The target is an F-box domain-containing protein from Rotaria sp. Silwood2: MNSLESLHISDTPSDILIPVLIKLAGLPRLFSLSICTFKTFKHLHEIYQLILALPNLKSSKISGYSNKSLIQLPMATNEQRSTIEYFSTDHHLTLKQLVAFLSYTPQLRRLYHAHTDLDTNFCGKF

The starting nanobody, numbered sequentially along its chain: QVQLQESGGGLVQAGGSLRLSCTVSGRISSAYGIGWFRQAAGKGREFVAAMNSDGSIIYHTDSVKGRFTISKDSAKNTMYLQMNSLKPEDTAVYYCAHVAILSGSISVDNVVNWGQGTQVTVSS

Every structure and binding outcome here is computed, not measured.

## Round 1: p.Ser29Asp/p.Ser30Pro

In the binder's CDR1, Ser29 rests on target Ala53 and hydrogen-bonds to its backbone, while Ser30 meets target Gln80. With p.Ser29Asp/p.Ser30Pro installed, the binder is predicted to be inferior, so the starting design remains the reference, our best so far. No reliable pose emerges, perhaps because the hydrogen bond is lost or proline restricts the loop.

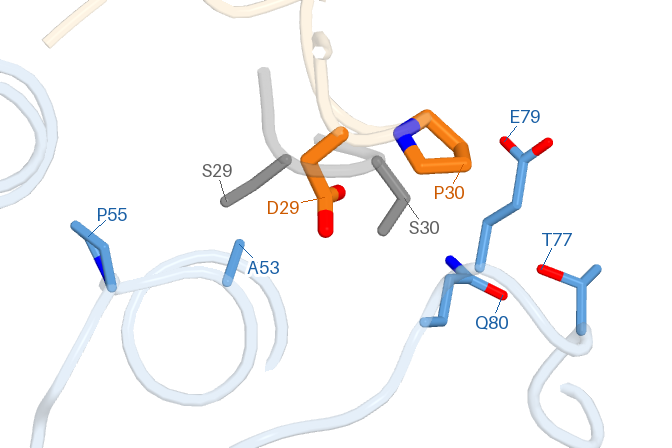
p.Ser29Asp/p.Ser30Pro, old side chains gray and new orange, with target Ala53 and Gln80 in blue. Here and below, any dashes link polar atoms that lie close in one sampled model; a bond that most other predictions lack is treated as absent in the text.

## Round 2: p.Ala100Phe

Ala100 in CDR3 sits against target Ile22. By prediction, p.Ala100Phe probably impairs binding. The binder cannot be placed confidently, suggesting too little room for a ring.

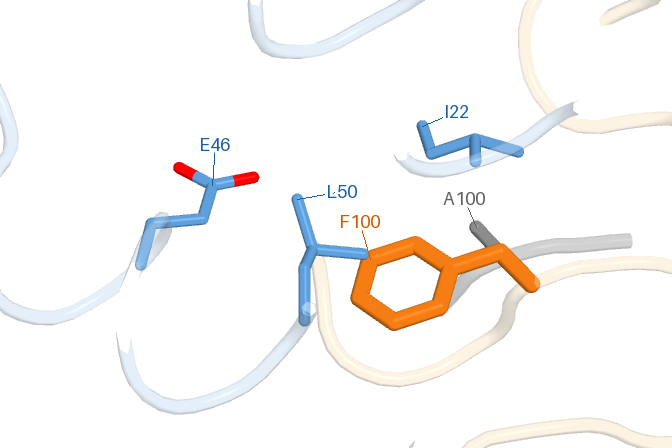
p.Ala100Phe with target Ile22, Glu46 and Leu50.

## Round 3: p.Asn110Asp

CDR3's Asn110 only grazes target Ile22. For p.Asn110Asp, the model expects binding to fall. The pose becomes uncertain; a charge beside that hydrophobic side chain may be costly.

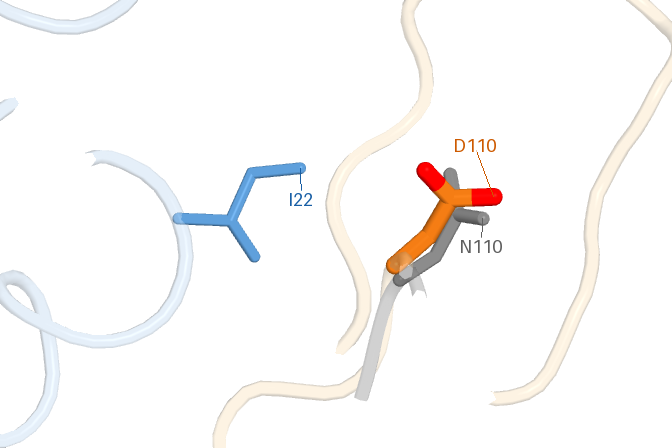
p.Asn110Asp with target Ile22.

## Round 4: p.Ser53Ala

CDR2's Ser53 brushes target Glu79. The predicted binding verdict on p.Ser53Ala: about steady, leaving the reference unchanged. Alanine makes no lasting contact, and binder Asp54 no longer sits near the like-charged Glu79, apparently to little effect.

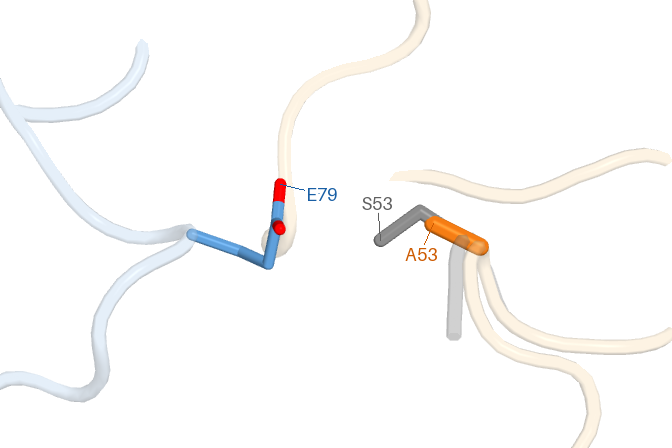
p.Ser53Ala with target Glu79.

## Round 5: p.Val111Tyr

In CDR3, Val111 hydrogen-bonds through its backbone to target Lys23. The sequence containing p.Val111Tyr is predicted to bind far more loosely. It finds no convincing pose, possibly because the bulky ring displaces that backbone.

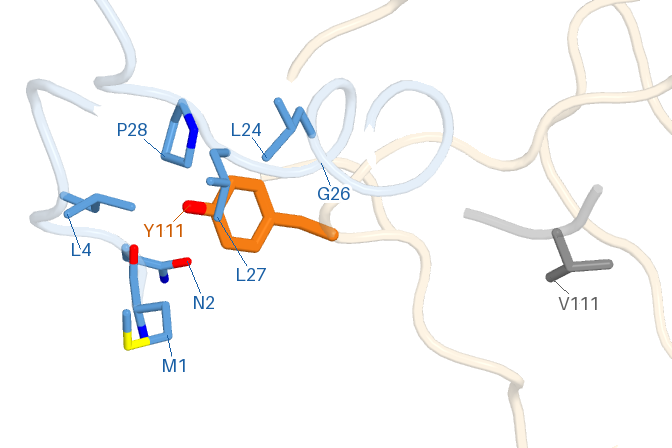
p.Val111Tyr laid onto the earlier pose, with target Leu24, Gly26 and Pro28.

## Round 6: p.Tyr32Phe

CDR1's Tyr32 lies against target Ala25 and Ala53. With p.Tyr32Phe installed, the binder is predicted to be far superior and becomes the reference. The ring keeps both contacts and adds target Leu50. Shedding the polar hydroxyl likely suits this hydrophobic patch on the target's helices.

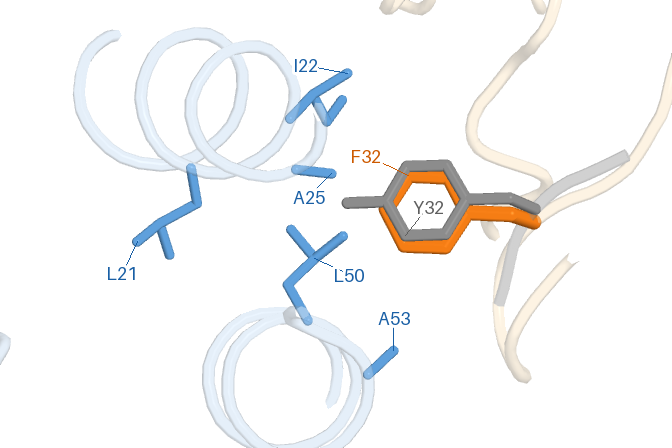
p.Tyr32Phe with target Ala25, Leu50 and Ala53.

## Round 7: p.Ala31Ile/p.Ser53Arg

Binder Ala31 skims target Gln49 and Ala53, while binder Ser53 now has no stable partner. The modelling suggests p.Ala31Ile/p.Ser53Arg probably improves binding, and both mutations join the reference.

Ile31 nestles against target Gln49, Leu50 and Ala53, and Arg53 forms a salt bridge with target Glu79. Added burial, charge pairing or both may help. Elsewhere, binder Ser30 gains a hydrogen bond to target Gln80, although binder Ser29 and Phe32 lose their hold on target Ala53 and Leu50, respectively.

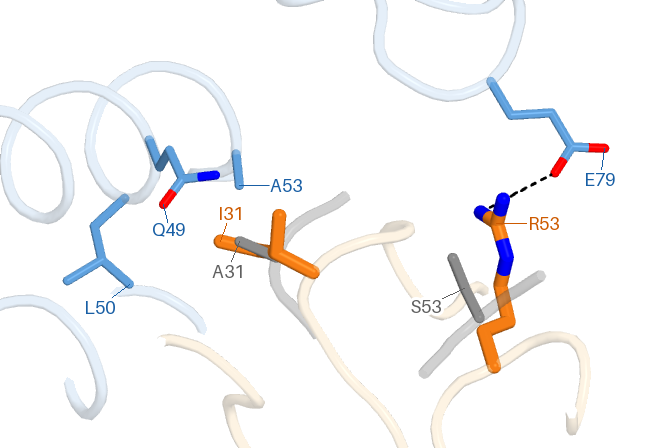
p.Ala31Ile/p.Ser53Arg with target Gln49, Leu50, Ala53 and Glu79.

## Round 8: p.Ser29Leu/p.Val112Ser

Binder Ser29 now scarcely reaches target Ala53, and CDR3's Val112 rests on target Ile22 and Ala25. For p.Ser29Leu/p.Val112Ser, the model expects binding to rise, making this the reference.

Leu29 meets target Pro55, Ser112 keeps valine's partners, and binder Phe32 gains target Ile22 and Leu50. Leucine may add hydrophobic contact while the smaller serine lets the ring settle, but neither can be credited alone.

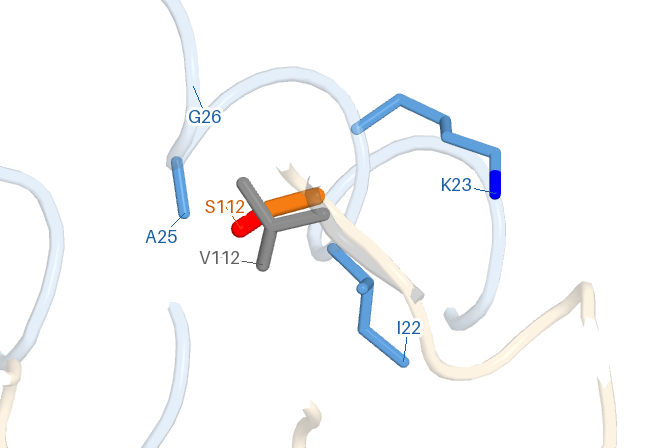
p.Val112Ser with target Ile22 and Ala25.

## Round 9: p.Leu29Pro

Binder Leu29 leans on target Pro55. The computed binding verdict on p.Leu29Pro: worsened. Proline touches target Ala53 instead, and the binder loses its Arg53 salt bridge and Ser103's backbone hydrogen bond to target Glu46. A constrained CDR1 may shift the whole interface.

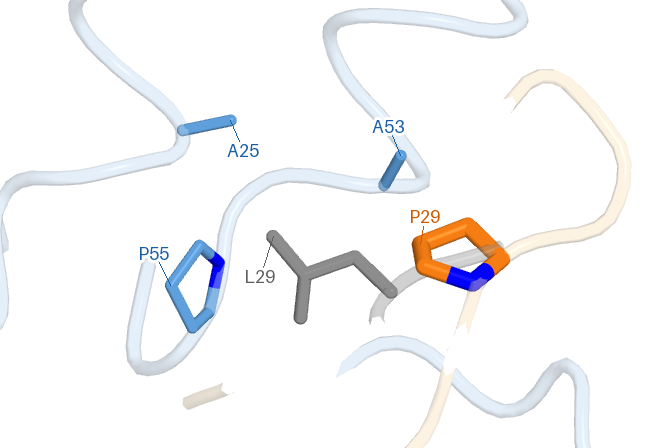
p.Leu29Pro with target Ala53 and Pro55.

## Round 10: p.Arg27Asn/p.Val111Leu

Binder Arg27 lies against target Glu79, and Val111's backbone bonds to target Lys23. The sequence containing p.Arg27Asn/p.Val111Leu is expected to bind far more loosely. No dependable pose appears. As in round 5, enlarging residue 111 may be harmful, though losing arginine could also contribute.

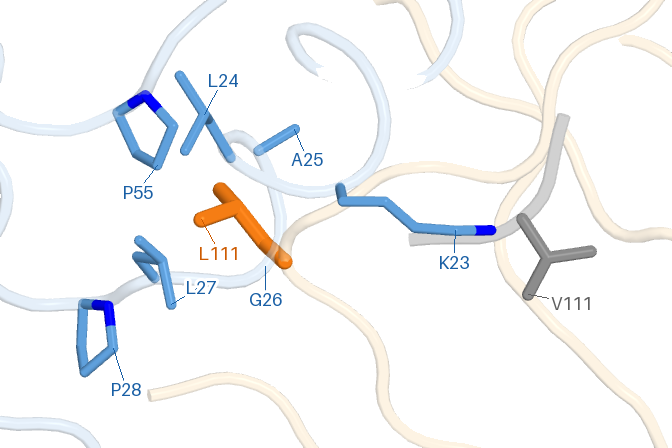
p.Val111Leu laid onto the earlier pose, with target Lys23, Gly26 and Pro28.

## Round 11: p.Leu102Ala/p.Asp109Tyr

In CDR3, Leu102 lightly touches target Ile18, Ile22, Glu46 and Leu50, while Asp109 sits on target Pro19. With p.Leu102Ala/p.Asp109Tyr installed, the binder is predicted to be far inferior. Both new residues make only glancing contacts, and binder Ser103 loses its hydrogen bonds to Glu46, suggesting a displaced loop.

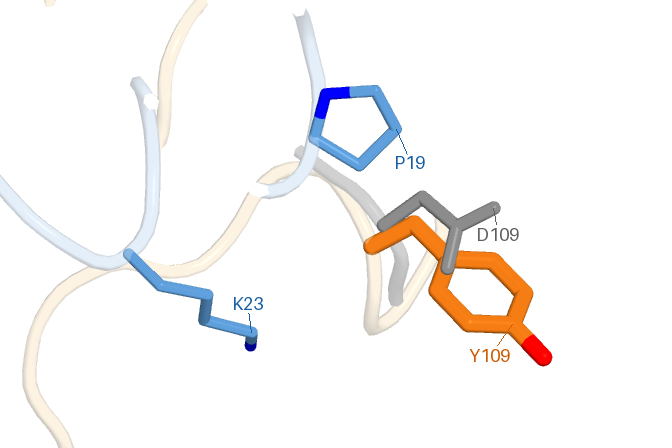
p.Asp109Tyr with target Pro19 and Lys23.

## Round 12: p.Ser103Gly/p.Ser112Ala

Binder Ser103 hydrogen-bonds to target Glu46 through backbone and side chain, and Ser112 contacts target Ile22 and Ala25. In the model, p.Ser103Gly/p.Ser112Ala probably impairs binding. Glycine lets go of Glu46 and alanine retains only Ile22. Either loss could explain the decline.

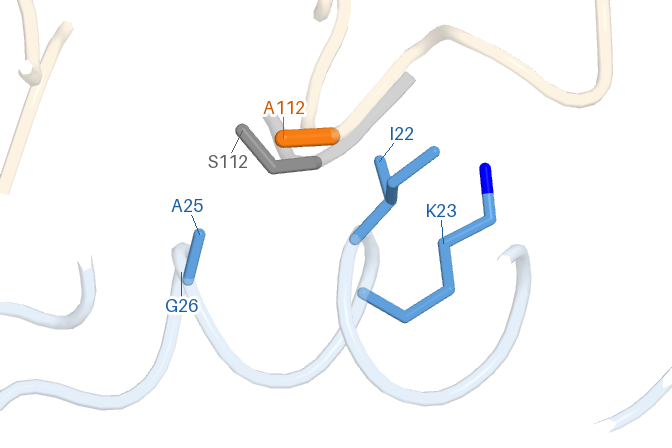
p.Ser112Ala with target Ile22 and Ala25.

## Round 13: p.Leu102Phe/p.Asn110Tyr

Binder Leu102 and Asn110 make only faint contacts, both including target Ile22. For p.Leu102Phe/p.Asn110Tyr, the model expects binding to fall sharply.

Phe102 presses on target Ile18, Glu46 and Leu50, and Tyr110 on Ile22. However, hydrogen bonds vanish from binder Ser103 to Glu46 and from binder Val108's backbone to target Lys23. The extra packing seemingly cannot repay those losses.

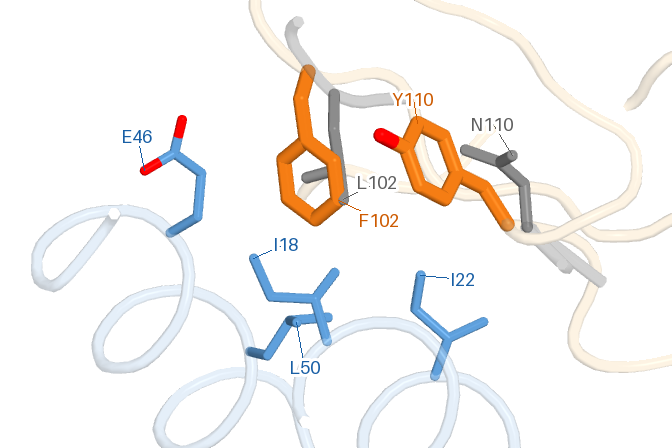
p.Leu102Phe/p.Asn110Tyr with target Ile18, Ile22, Glu46 and Leu50.

## Round 14: p.Val99Ile/p.Ser112Ile

Binder Val99 has no consistent target contact, while Ser112 adjoins target Ile22 and Ala25. The predicted binding verdict on p.Val99Ile/p.Ser112Ile: much worsened.

Ile99 gains no partner and Ile112 keeps serine's, but binder Phe32 trades target Ile22 and Leu50 for Ala53. Bulk at 112 may push the ring aside, mirroring round 8, though Ile99 could share the blame.

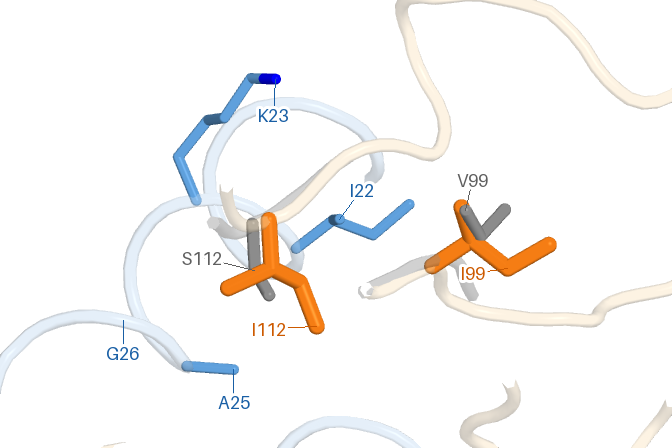
p.Val99Ile/p.Ser112Ile with target Ile22 and Ala25.

## Round 15: p.Arg27Leu/p.Leu102Asn

Binder Arg27 rests on target Glu79, and Leu102 grazes target Glu46 and nearby hydrophobic residues. The sequence containing p.Arg27Leu/p.Leu102Asn is predicted to bind more loosely.

Leu27 makes no lasting contact. Asn102 hydrogen-bonds to Glu46, but binder Ser103 loses its backbone bond there, as in every variant replacing Leu102. That leucine may therefore help position the loop.

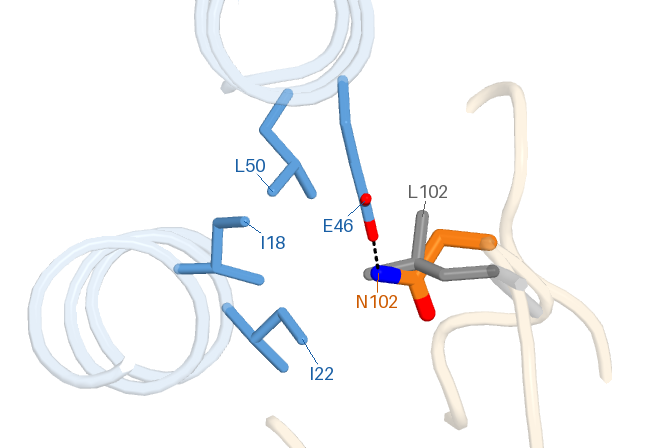
p.Leu102Asn with target Ile18, Ile22, Glu46 and Leu50.

## What this target wants

The best design comes from round 8 and is predicted to bind far better than the start. It carries p.Ser29Leu/p.Ala31Ile/p.Tyr32Phe/p.Ser53Arg/p.Val112Ser: QVQLQESGGGLVQAGGSLRLSCTVSGRILSIFGIGWFRQAAGKGREFVAAMNRDGSIIYHTDSVKGRFTISKDSAKNTMYLQMNSLKPEDTAVYYCAHVAILSGSISVDNVSNWGQGTQVTVSS

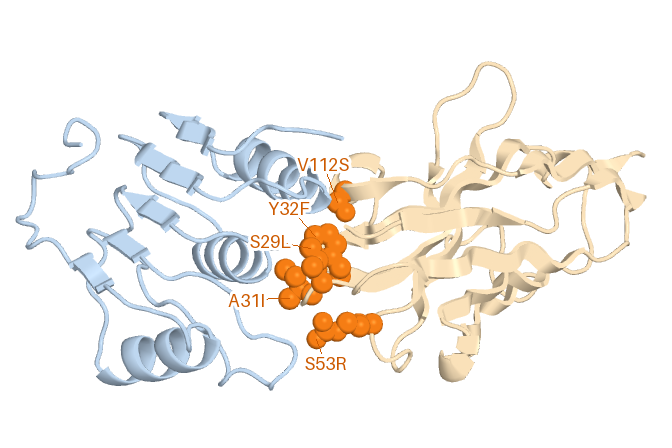
The final complex, target pale blue and binder pale orange, with mutated side chains as orange spheres.

The predictions favor a hydrophobic CDR1. Phe32, facing target Ile22, Ala25 and Leu50, is the only gain isolated by a single mutation. Paired mutations support Ile31 against target Gln49 and Leu50, Leu29 against target Pro55, and a positive Arg53 in CDR2 opposite target Glu79, which binder Arg27 also touches.

In CDR3, they favor small side chains, Ala100 and Ser112, beside target Ile22. They also favor keeping the hydrogen bonds from binder Ser103 to target Glu46 and from the binder's Val108 and Val111 backbones to target Lys23.

The predictions argue against a ring at binder position 100, a negative charge at 110 and added bulk at 111 or 112. Proline at 29 or 30 and replacements for Leu102 also look risky, although those at 30, 102 and 112 are only ever tried in pairs. Here, new packing appears to be a poor trade when it costs CDR3 its hydrogen bonds.